Target, a DUF1488 family protein from Paraburkholderia: MSSIPLIWAAVPHNSDGVVFQIQLGRGLQRFHVSRRVLEDVFGLERKASDARQLELFYVHEQRILARASAKRSLASSATVSLQATDFGVSNDRERWERPSGIAHGLM

Starting design, an 88-residue minibinder: MSEEDLKKAKELISKIVELIKEVREEIKSFNKDTPEEEIEEKQMEWGTKLYEYASELKDIGFISDATKAYFLRKFAFFVFYLLKERRQ

Predicted starting complex, target first:
């Protein structure tokens, strides 16, 4: 039973979240968690620095990697974008939220 | 810890030290015009090496899971800040 290693993570040049790569069985899969997802799901402050985005990614590494590994892509070269819905949060920007429970209740 | 395990640990630590030197040297050639995909390929190469060395250190009991996670995170920030210098 192989573990799924995180190979690298970085903040892309446009400062939009974190791009990372993990090993999935026979190949590598590239993922992207956007700045918006970091804000909505993981509490990133607006205008946070690149270093802060990377720091928050590592604070939540286990949860992010678990959801990434569950969202594998058959198109092996494509980047898979993680969405708020991948973490149990509505992708709707309106302020309907379940009481207490969506992204911000994961603390 | 057996003498064999200690010898292996010393080899792995030496490889990690050499990896750090390799990162510093290779990043010297990067600048604001270096394609992002080229940088990502190097990050993948370096990350794979560190992951394997740290995993072997953990497998022989030289470091804990927590220490392995710490090394991987510190390496990611080491690369992040070196790249930031070269692309600014």
């Amino acid at each position: 039973m192989s573990s799924i290693p995180l190979i690298w993570a970085a903040v892309p040049h446009n400062s939009d979240g974190v791009v990372f790569q993990i090993q999935l069985g026979r190949g590598l899969q590239r993922f992207h968690v956007s700045r918006r997802v970091l804000e909505d799901v993981f509490g990133l402050e607006r205008k946070a620095s690149d270093a802060r985005q990377l720091e928050l990614f590592y604070v939540h590494e286990q949860r992010i990697l678990a959801r990434a590994s569950a969202k594998r892509s058959l198109a092996s070269s494509a980047t898979v974008s993680l969405q708020a819905t991948d973490f149990g949060v509505s992708n709707d920007r309106e302020r309907w939220e379940r009481p207490s429970g969506i992204a911000h209740g994961l603390m | 810890m057996s003498e064999e395990d200690l010898k292996k640990a010393k080899e792995l630590i030496s490889k990690i030290v050499e990896l750090i030197k390799e990162v510093r040297e290779e990043i010297k050639s990067f600048n604001k015009d270096t394609p992002e995909e080229e940088i990502e390929e190097k990050q993948m190469e370096w990350g794979t090496k560190l992951y394997e060395y740290a995993s072997e250190l953990k497998d022989i009991g030289f470091i804990s899971d927590a220490t392995k996670a710490y090394f991987l995170r510190k390496f990611a920030f080491f690369v992040f800040y070196l790249l930031k210098e070269r692309r600014q």

The site on the target comprised strand residues Ile7 to Ala10, Val19, Gln21 and Arg30, helical residues Asp50, Ala51, Leu54, Glu55 and Tyr58, and loop residues including Pro5, Leu6, Val11 and His13. The binder faced it with its second and third helices. Every structure and outcome described here was computed, not measured. Each trial altered the baseline, the best binder up to that point.

## Trial 1: Position 47

Swapping glycine 47 to arginine brought a large loss in predicted binding. Gly47, in the second helix, had grazed the target's Ile7, whereas the variant had no dependable pose. The helix probably lay too close to the target here to admit a long, charged side chain.

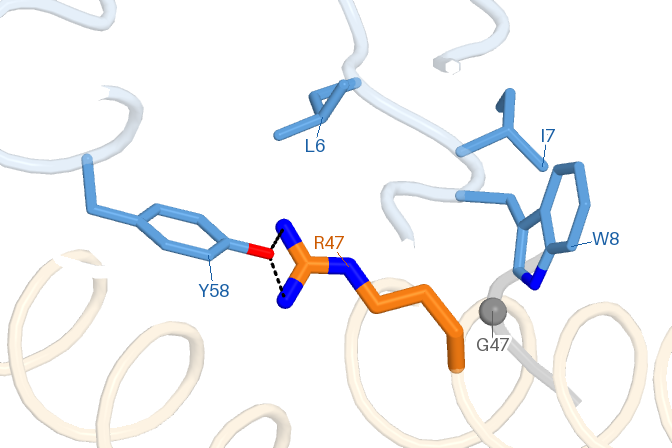
Glycine 47 to arginine near target Ile7 and Trp8, with the old residue gray, the new orange and the target blue. In every panel, a dashed line is a polar contact in that particular model; the discussion ignores those that don't recur across predictions.

## Trial 2: Positions 37, 43 and 51

Combining glutamate 37 to aspartate, glutamine 43 to tyrosine and tyrosine 51 to phenylalanine gave a weaker predicted binder. Position 37 made no lasting contact in either form. Tyr43 kept the target's Trp8 and added Ala10, while Phe51 kept the target's Pro5 and added Ile7. The broader packing did not explain the loss.

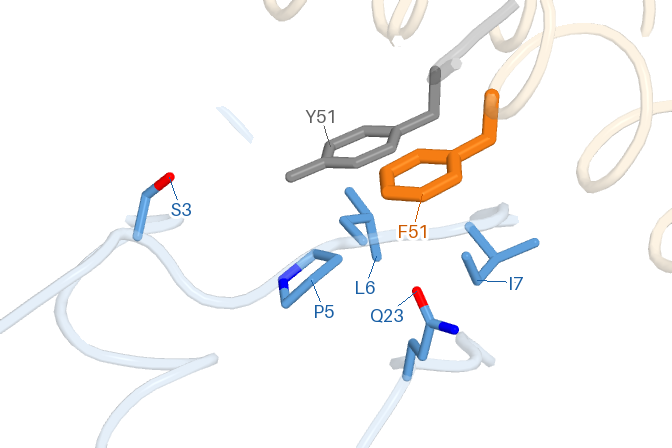
Tyrosine 51 to phenylalanine near target Pro5, Leu6 and Ile7.

## Trial 3: Position 43

Glutamine 43 to tyrosine alone strongly disfavored modelled binding. Gln43 had rested against the target's Trp8, but the variant could not be placed reliably. A rigid ring may have suited this spot poorly, although the same swap had cost less alongside the others in trial 2.

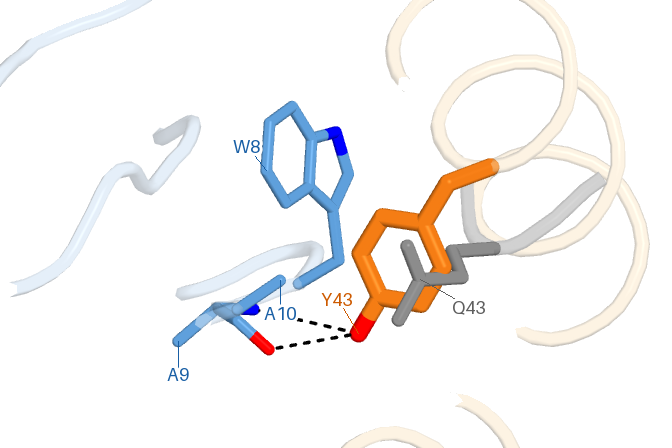
Glutamine 43 to tyrosine near target Trp8, Ala9 and Ala10.

## Trial 4: Position 80

Against the baseline, phenylalanine 80 to serine was predicted to bind better. Phe80, in the third helix, had pressed on the target's Val11, Asp50, Ala51 and Leu54; serine only brushed that patch.

Elsewhere, Gln43 moved from the target's Trp8 to Ala10, Tyr51 reached target Leu6, and Phe77 reached target Ala51. Glu40 lost target Trp8, and Met44 lost target Leu28. Removing a bulky ring beside an acidic residue apparently let the helices settle differently. Ser80 was carried forward.

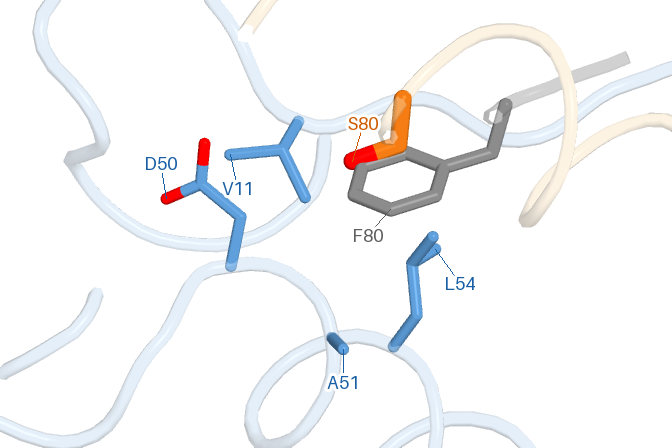
Phenylalanine 80 to serine near target Val11, Asp50, Ala51 and Leu54.

## Trial 5: Position 43

Glutamine 43 to lysine amounted to a loss for predicted binding. Lysine traded packing on the target's Ala10 for a hydrogen bond to its Val11 backbone. That bond may not have repaid the cost of drawing a charge out of water.

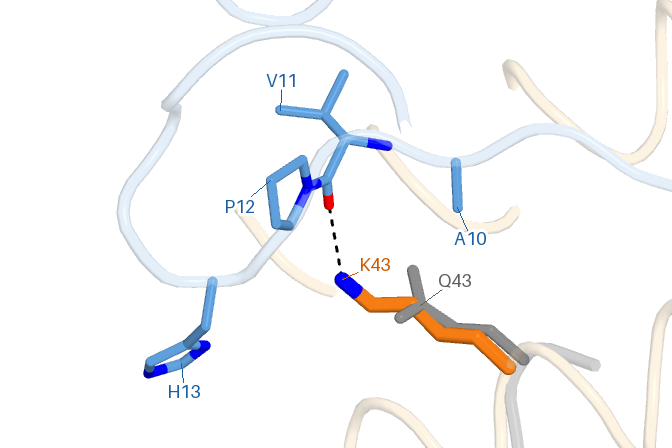
Glutamine 43 to lysine near target Ala10 and Val11.

## Trial 6: Position 87

Swapping arginine 87 to histidine left the expected affinity about unchanged. Arg87, at the end of the third helix, had packed on the target's His13 and hydrogen-bonded to its backbone. Histidine kept neither contact, but the binder's Lys84 gained a salt bridge to target Asp50, perhaps compensating. The baseline retained arginine.

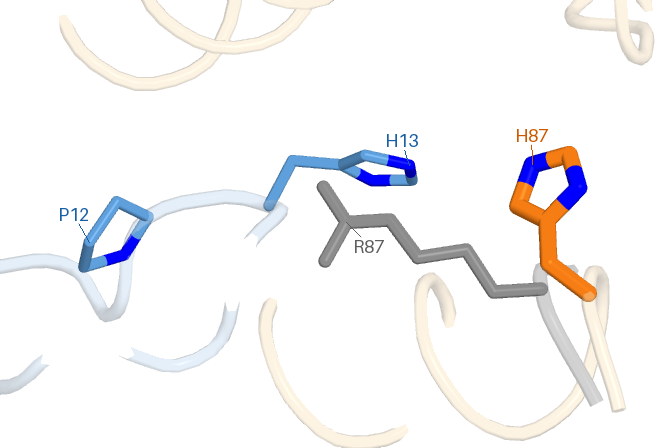
Arginine 87 to histidine near target Pro12 and His13.

## Trial 7: Positions 51, 72 and 73

Together, tyrosine 51 to leucine, leucine 72 to tryptophan and arginine 73 to methionine caused a large predicted loss. Tyr51 had covered the target's Leu6 and Ile7, Leu72 had skimmed those residues and Tyr58, and Arg73 had leaned on target Tyr58. No reliable pose remained. Crowding by tryptophan was plausible, but no swap was tested separately.

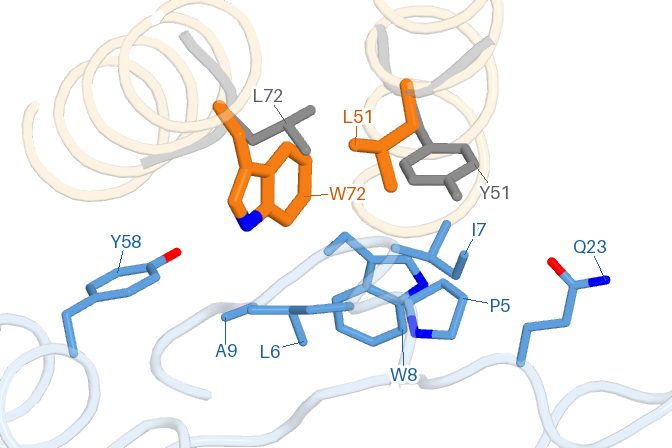
Leucine 72 to tryptophan and tyrosine 51 to leucine, laid onto the earlier design's pose, near target Leu6, Ile7 and Tyr58.

## Trial 8: Position 77

The phenylalanine 77 to tryptophan variant was a far weaker predicted binder. Phe77 had lain against Ala51, Leu54, Glu55 and Tyr58 of the target's helical face. With tryptophan the pose became uncertain, suggesting that a fused double ring was too wide for this seat.

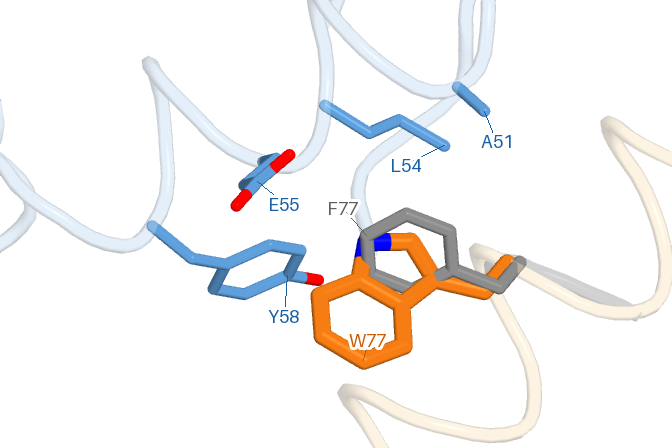
Phenylalanine 77 to tryptophan near target Ala51, Leu54, Glu55 and Tyr58.

## Trial 9: Positions 7, 51 and 87

Lysine 7 to alanine, tyrosine 51 to phenylalanine and arginine 87 to tyrosine jointly favored modelled binding. Position 7, in the binder's first helix, had no steady target contact before or after. Phe51 added the target's Pro5 to Leu6 and Ile7, a nonpolar patch suited to a ring without a hydroxyl. Tyr87 packed on target His13 without arginine's backbone hydrogen bond. All three swaps entered the baseline, though none could be credited individually.

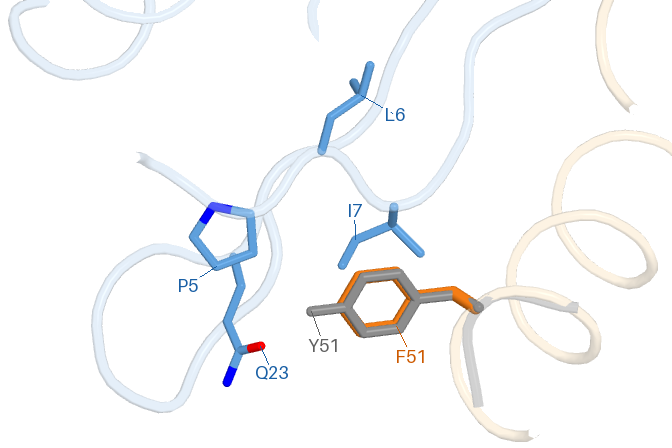
Tyrosine 51 to phenylalanine near target Pro5, Leu6 and Ile7.

## Trial 10: Positions 39, 51 and 73

Compared with the baseline, the set of isoleucine 39 to phenylalanine, phenylalanine 51 to arginine and arginine 73 to asparagine was predicted to bind far worse. The original residues had packed on the target's His13, its Pro5 to Ile7 stretch and its Tyr58, respectively. The variant had no trustworthy pose. Placing a charge on the nonpolar stretch was one possible cause among several.

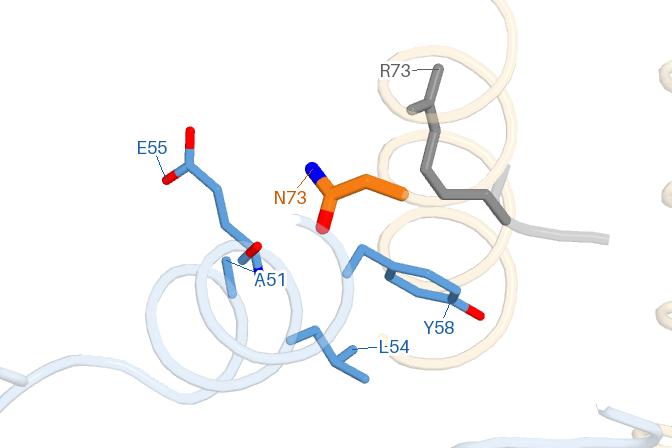
Arginine 73 to asparagine near target Leu54, Glu55 and Tyr58.

## Trial 11: Position 44

Methionine 44 to leucine was a major setback for computed binding. Leucine still packed on the target's Trp8 and added Gln21. However, Gln43 shifted to target Trp8, losing its Ala10 contact and the hydrogen bond it had by then formed to the Val11 backbone. Phe51 also lost target Leu6. The branched side chain probably nudged the second helix out of place.

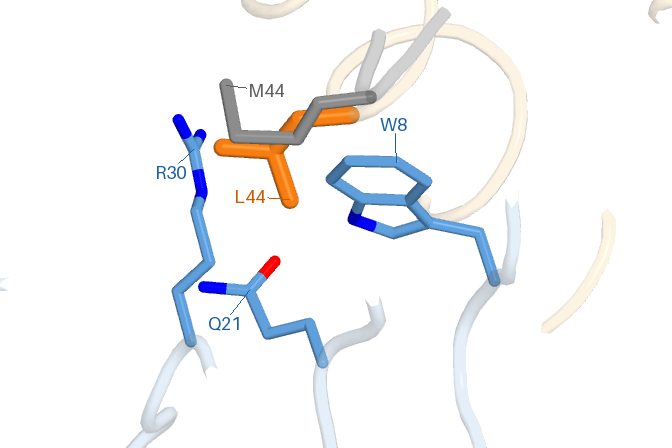
Methionine 44 to leucine near target Trp8, Gln21 and Arg30.

## Trial 12: Positions 41, 47 and 73

Introducing glutamate 41 to arginine, glycine 47 to arginine and arginine 73 to lysine sharply decreased predicted affinity. Glu41 had lightly touched the target's Arg30, Gly47 its Ile7 and Trp8, and Arg73 had packed on its Tyr58. No convincing pose survived. Arg47 might have sufficed, given trial 1, and Arg41 may also have repelled target Arg30.

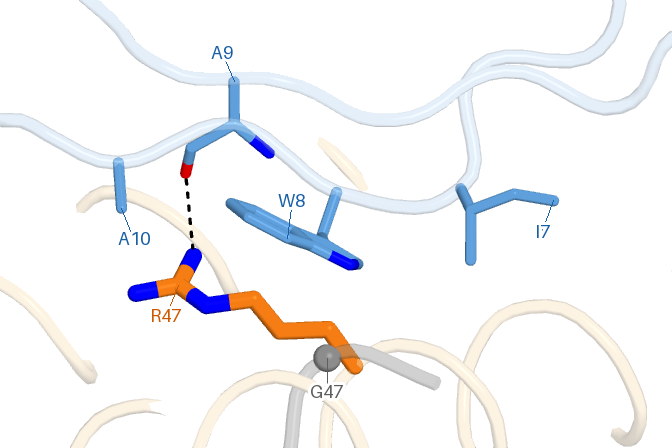
Glycine 47 to arginine near target Ile7, Trp8 and Ala9.

## Trial 13: Position 40

For glutamate 40 to phenylalanine, the prediction was a large loss. Glu40 had been in slight contact with the target's Pro12, Val19 and Arg30. Phenylalanine packed on Val19, but Gln43 lost its hydrogen bond to target Val11. The ring may have displaced the helix, and it removed a negative charge near target Arg30.

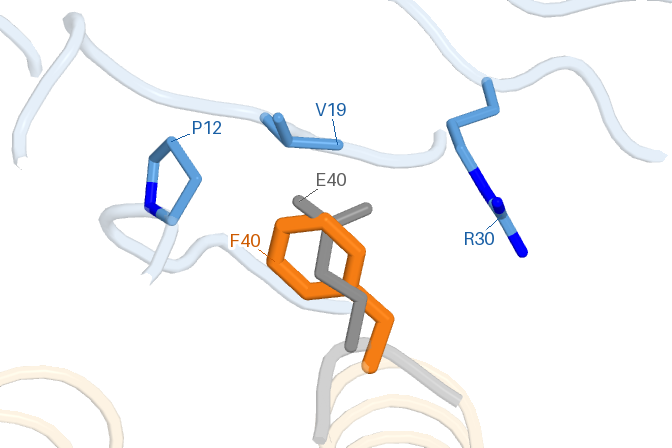
Glutamate 40 to phenylalanine near target Pro12, Val19 and Arg30.

## Trial 14: Position 77

The phenylalanine 77 to leucine variant emerged as a much weaker modelled binder. Leucine retained the target's Ala51 and Leu54 but fell short of Glu55 and Tyr58, and Gln43 again lost its bond to target Val11. Hydrophobicity alone seemed insufficient without the reach of a flat ring.

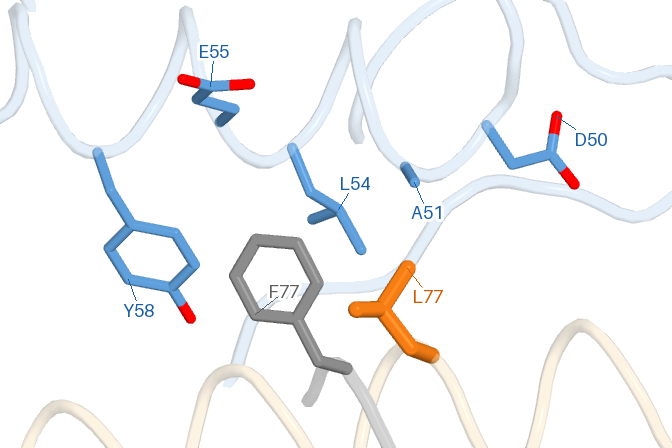
Phenylalanine 77 to leucine near target Ala51, Leu54, Glu55 and Tyr58.

## Trial 15: Position 44

Methionine 44 to alanine favored predicted binding. Alanine still packed on the target's Trp8, so the contacts alone did not explain the gain. Taken with the leucine result, it suggested a tight space where flexible methionine was tolerated, branching was costly and a methyl group fitted best. Ala44 joined the baseline.

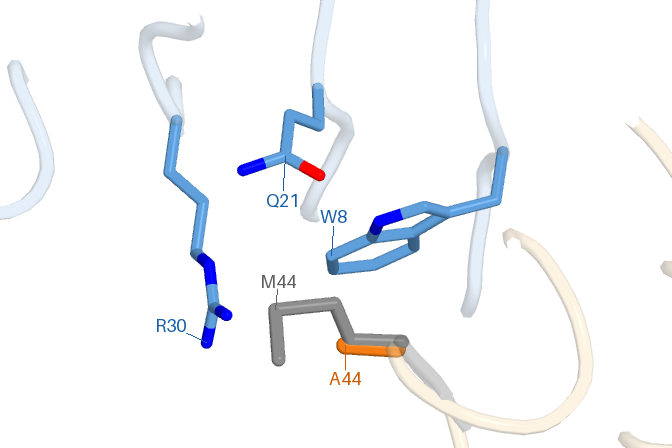
Methionine 44 to alanine near target Trp8, Gln21 and Arg30.

## Trial 16: Positions 40, 47 and 87

Set against the baseline, the combination of glutamate 40 to glutamine, glycine 47 to tryptophan and tyrosine 87 to serine was expected to bind far worse. Glu40 had by now formed a salt bridge with the target's Arg30, Gly47 grazed its Ile7 and Trp8, and Tyr87 rested on its His13. The variant could not be positioned with certainty. Bulk at 47 was again a suspect, but so was the lost charge at 40.

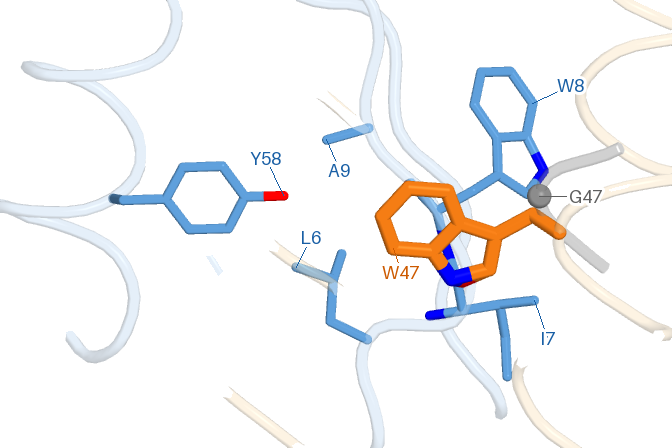
Glycine 47 to tryptophan near target Ile7, Trp8 and Ala9.

## Trial 17: Position 77

Phenylalanine 77 to tyrosine made little difference to computed binding. Tyrosine preserved the ring's packing and added a hydrogen bond to the target's Glu55 backbone, while Ala76 lost contact with target Tyr58. These effects may have offset each other, and phenylalanine stayed.

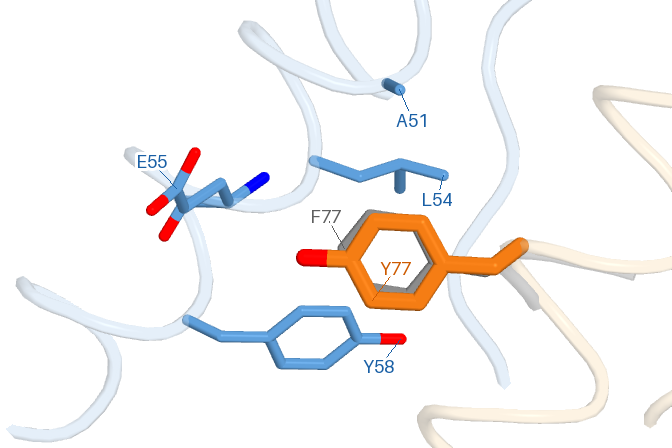
Phenylalanine 77 to tyrosine near target Leu54, Glu55 and Tyr58.

## Trial 18: Position 36

Introducing glutamate 36 to proline left predicted affinity essentially the same. Both residues packed on the target's His13. Proline was probably tolerated because it lay near the start of the second helix, where its ring disrupts little. The swap was not kept.

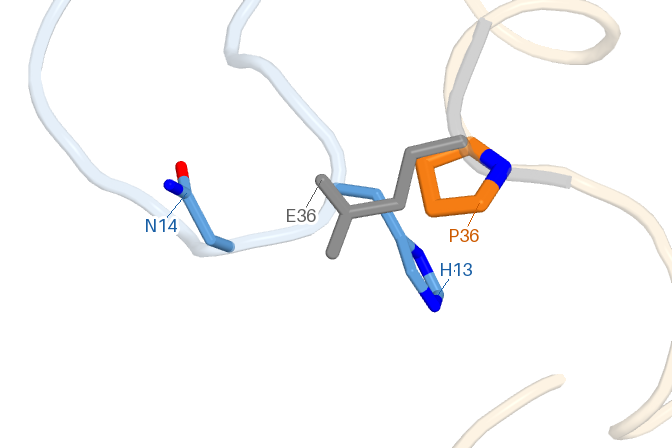
Glutamate 36 to proline near target His13 and Asn14.

## The final design and its interface

The best design came from trial 15 and carried Ala7, Ala44, Phe51, Ser80 and Tyr87. It was predicted to bind far better than the start, with a well-defined interface.

Final sequence: MSEEDLAKAKELISKIVELIKEVREEIKSFNKDTPEEEIEEKQAEWGTKLFEYASELKDIGFISDATKAYFLRKFAFFVSYLLKERYQ

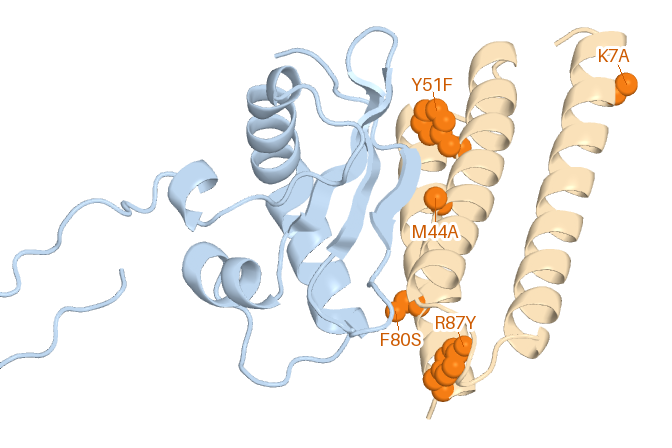
The final complex, with the target pale blue, the binder pale orange and side chains that differ from the start as orange spheres.

The predictions favored a single aromatic ring, phenylalanine or tyrosine, at binder position 77 against the target's helical face, flanked by Arg73 and Ala76 on target Tyr58. They favored small residues at close approaches: alanine at 44 against target Trp8, glycine at 47 and serine at 80. Neutral Gln43 suited the target's Ala10 and Val11 backbone, and Phe51 covered its Leu6 and Ile7.

Around this core, Glu40 and Glu41 paired with target Arg30, and Lys84 with target Asp50. Glu36, Ile39 and Tyr87 met target His13, with positions 36 and 87 tolerating some change.

The models argued against bulk at 47, leucine at 44, phenylalanine at 40 or 80, tyrosine or lysine at 43, and leucine or tryptophan at 77. Overall, they favored side chains sized to let both helices sit against the target over those that merely added local contacts.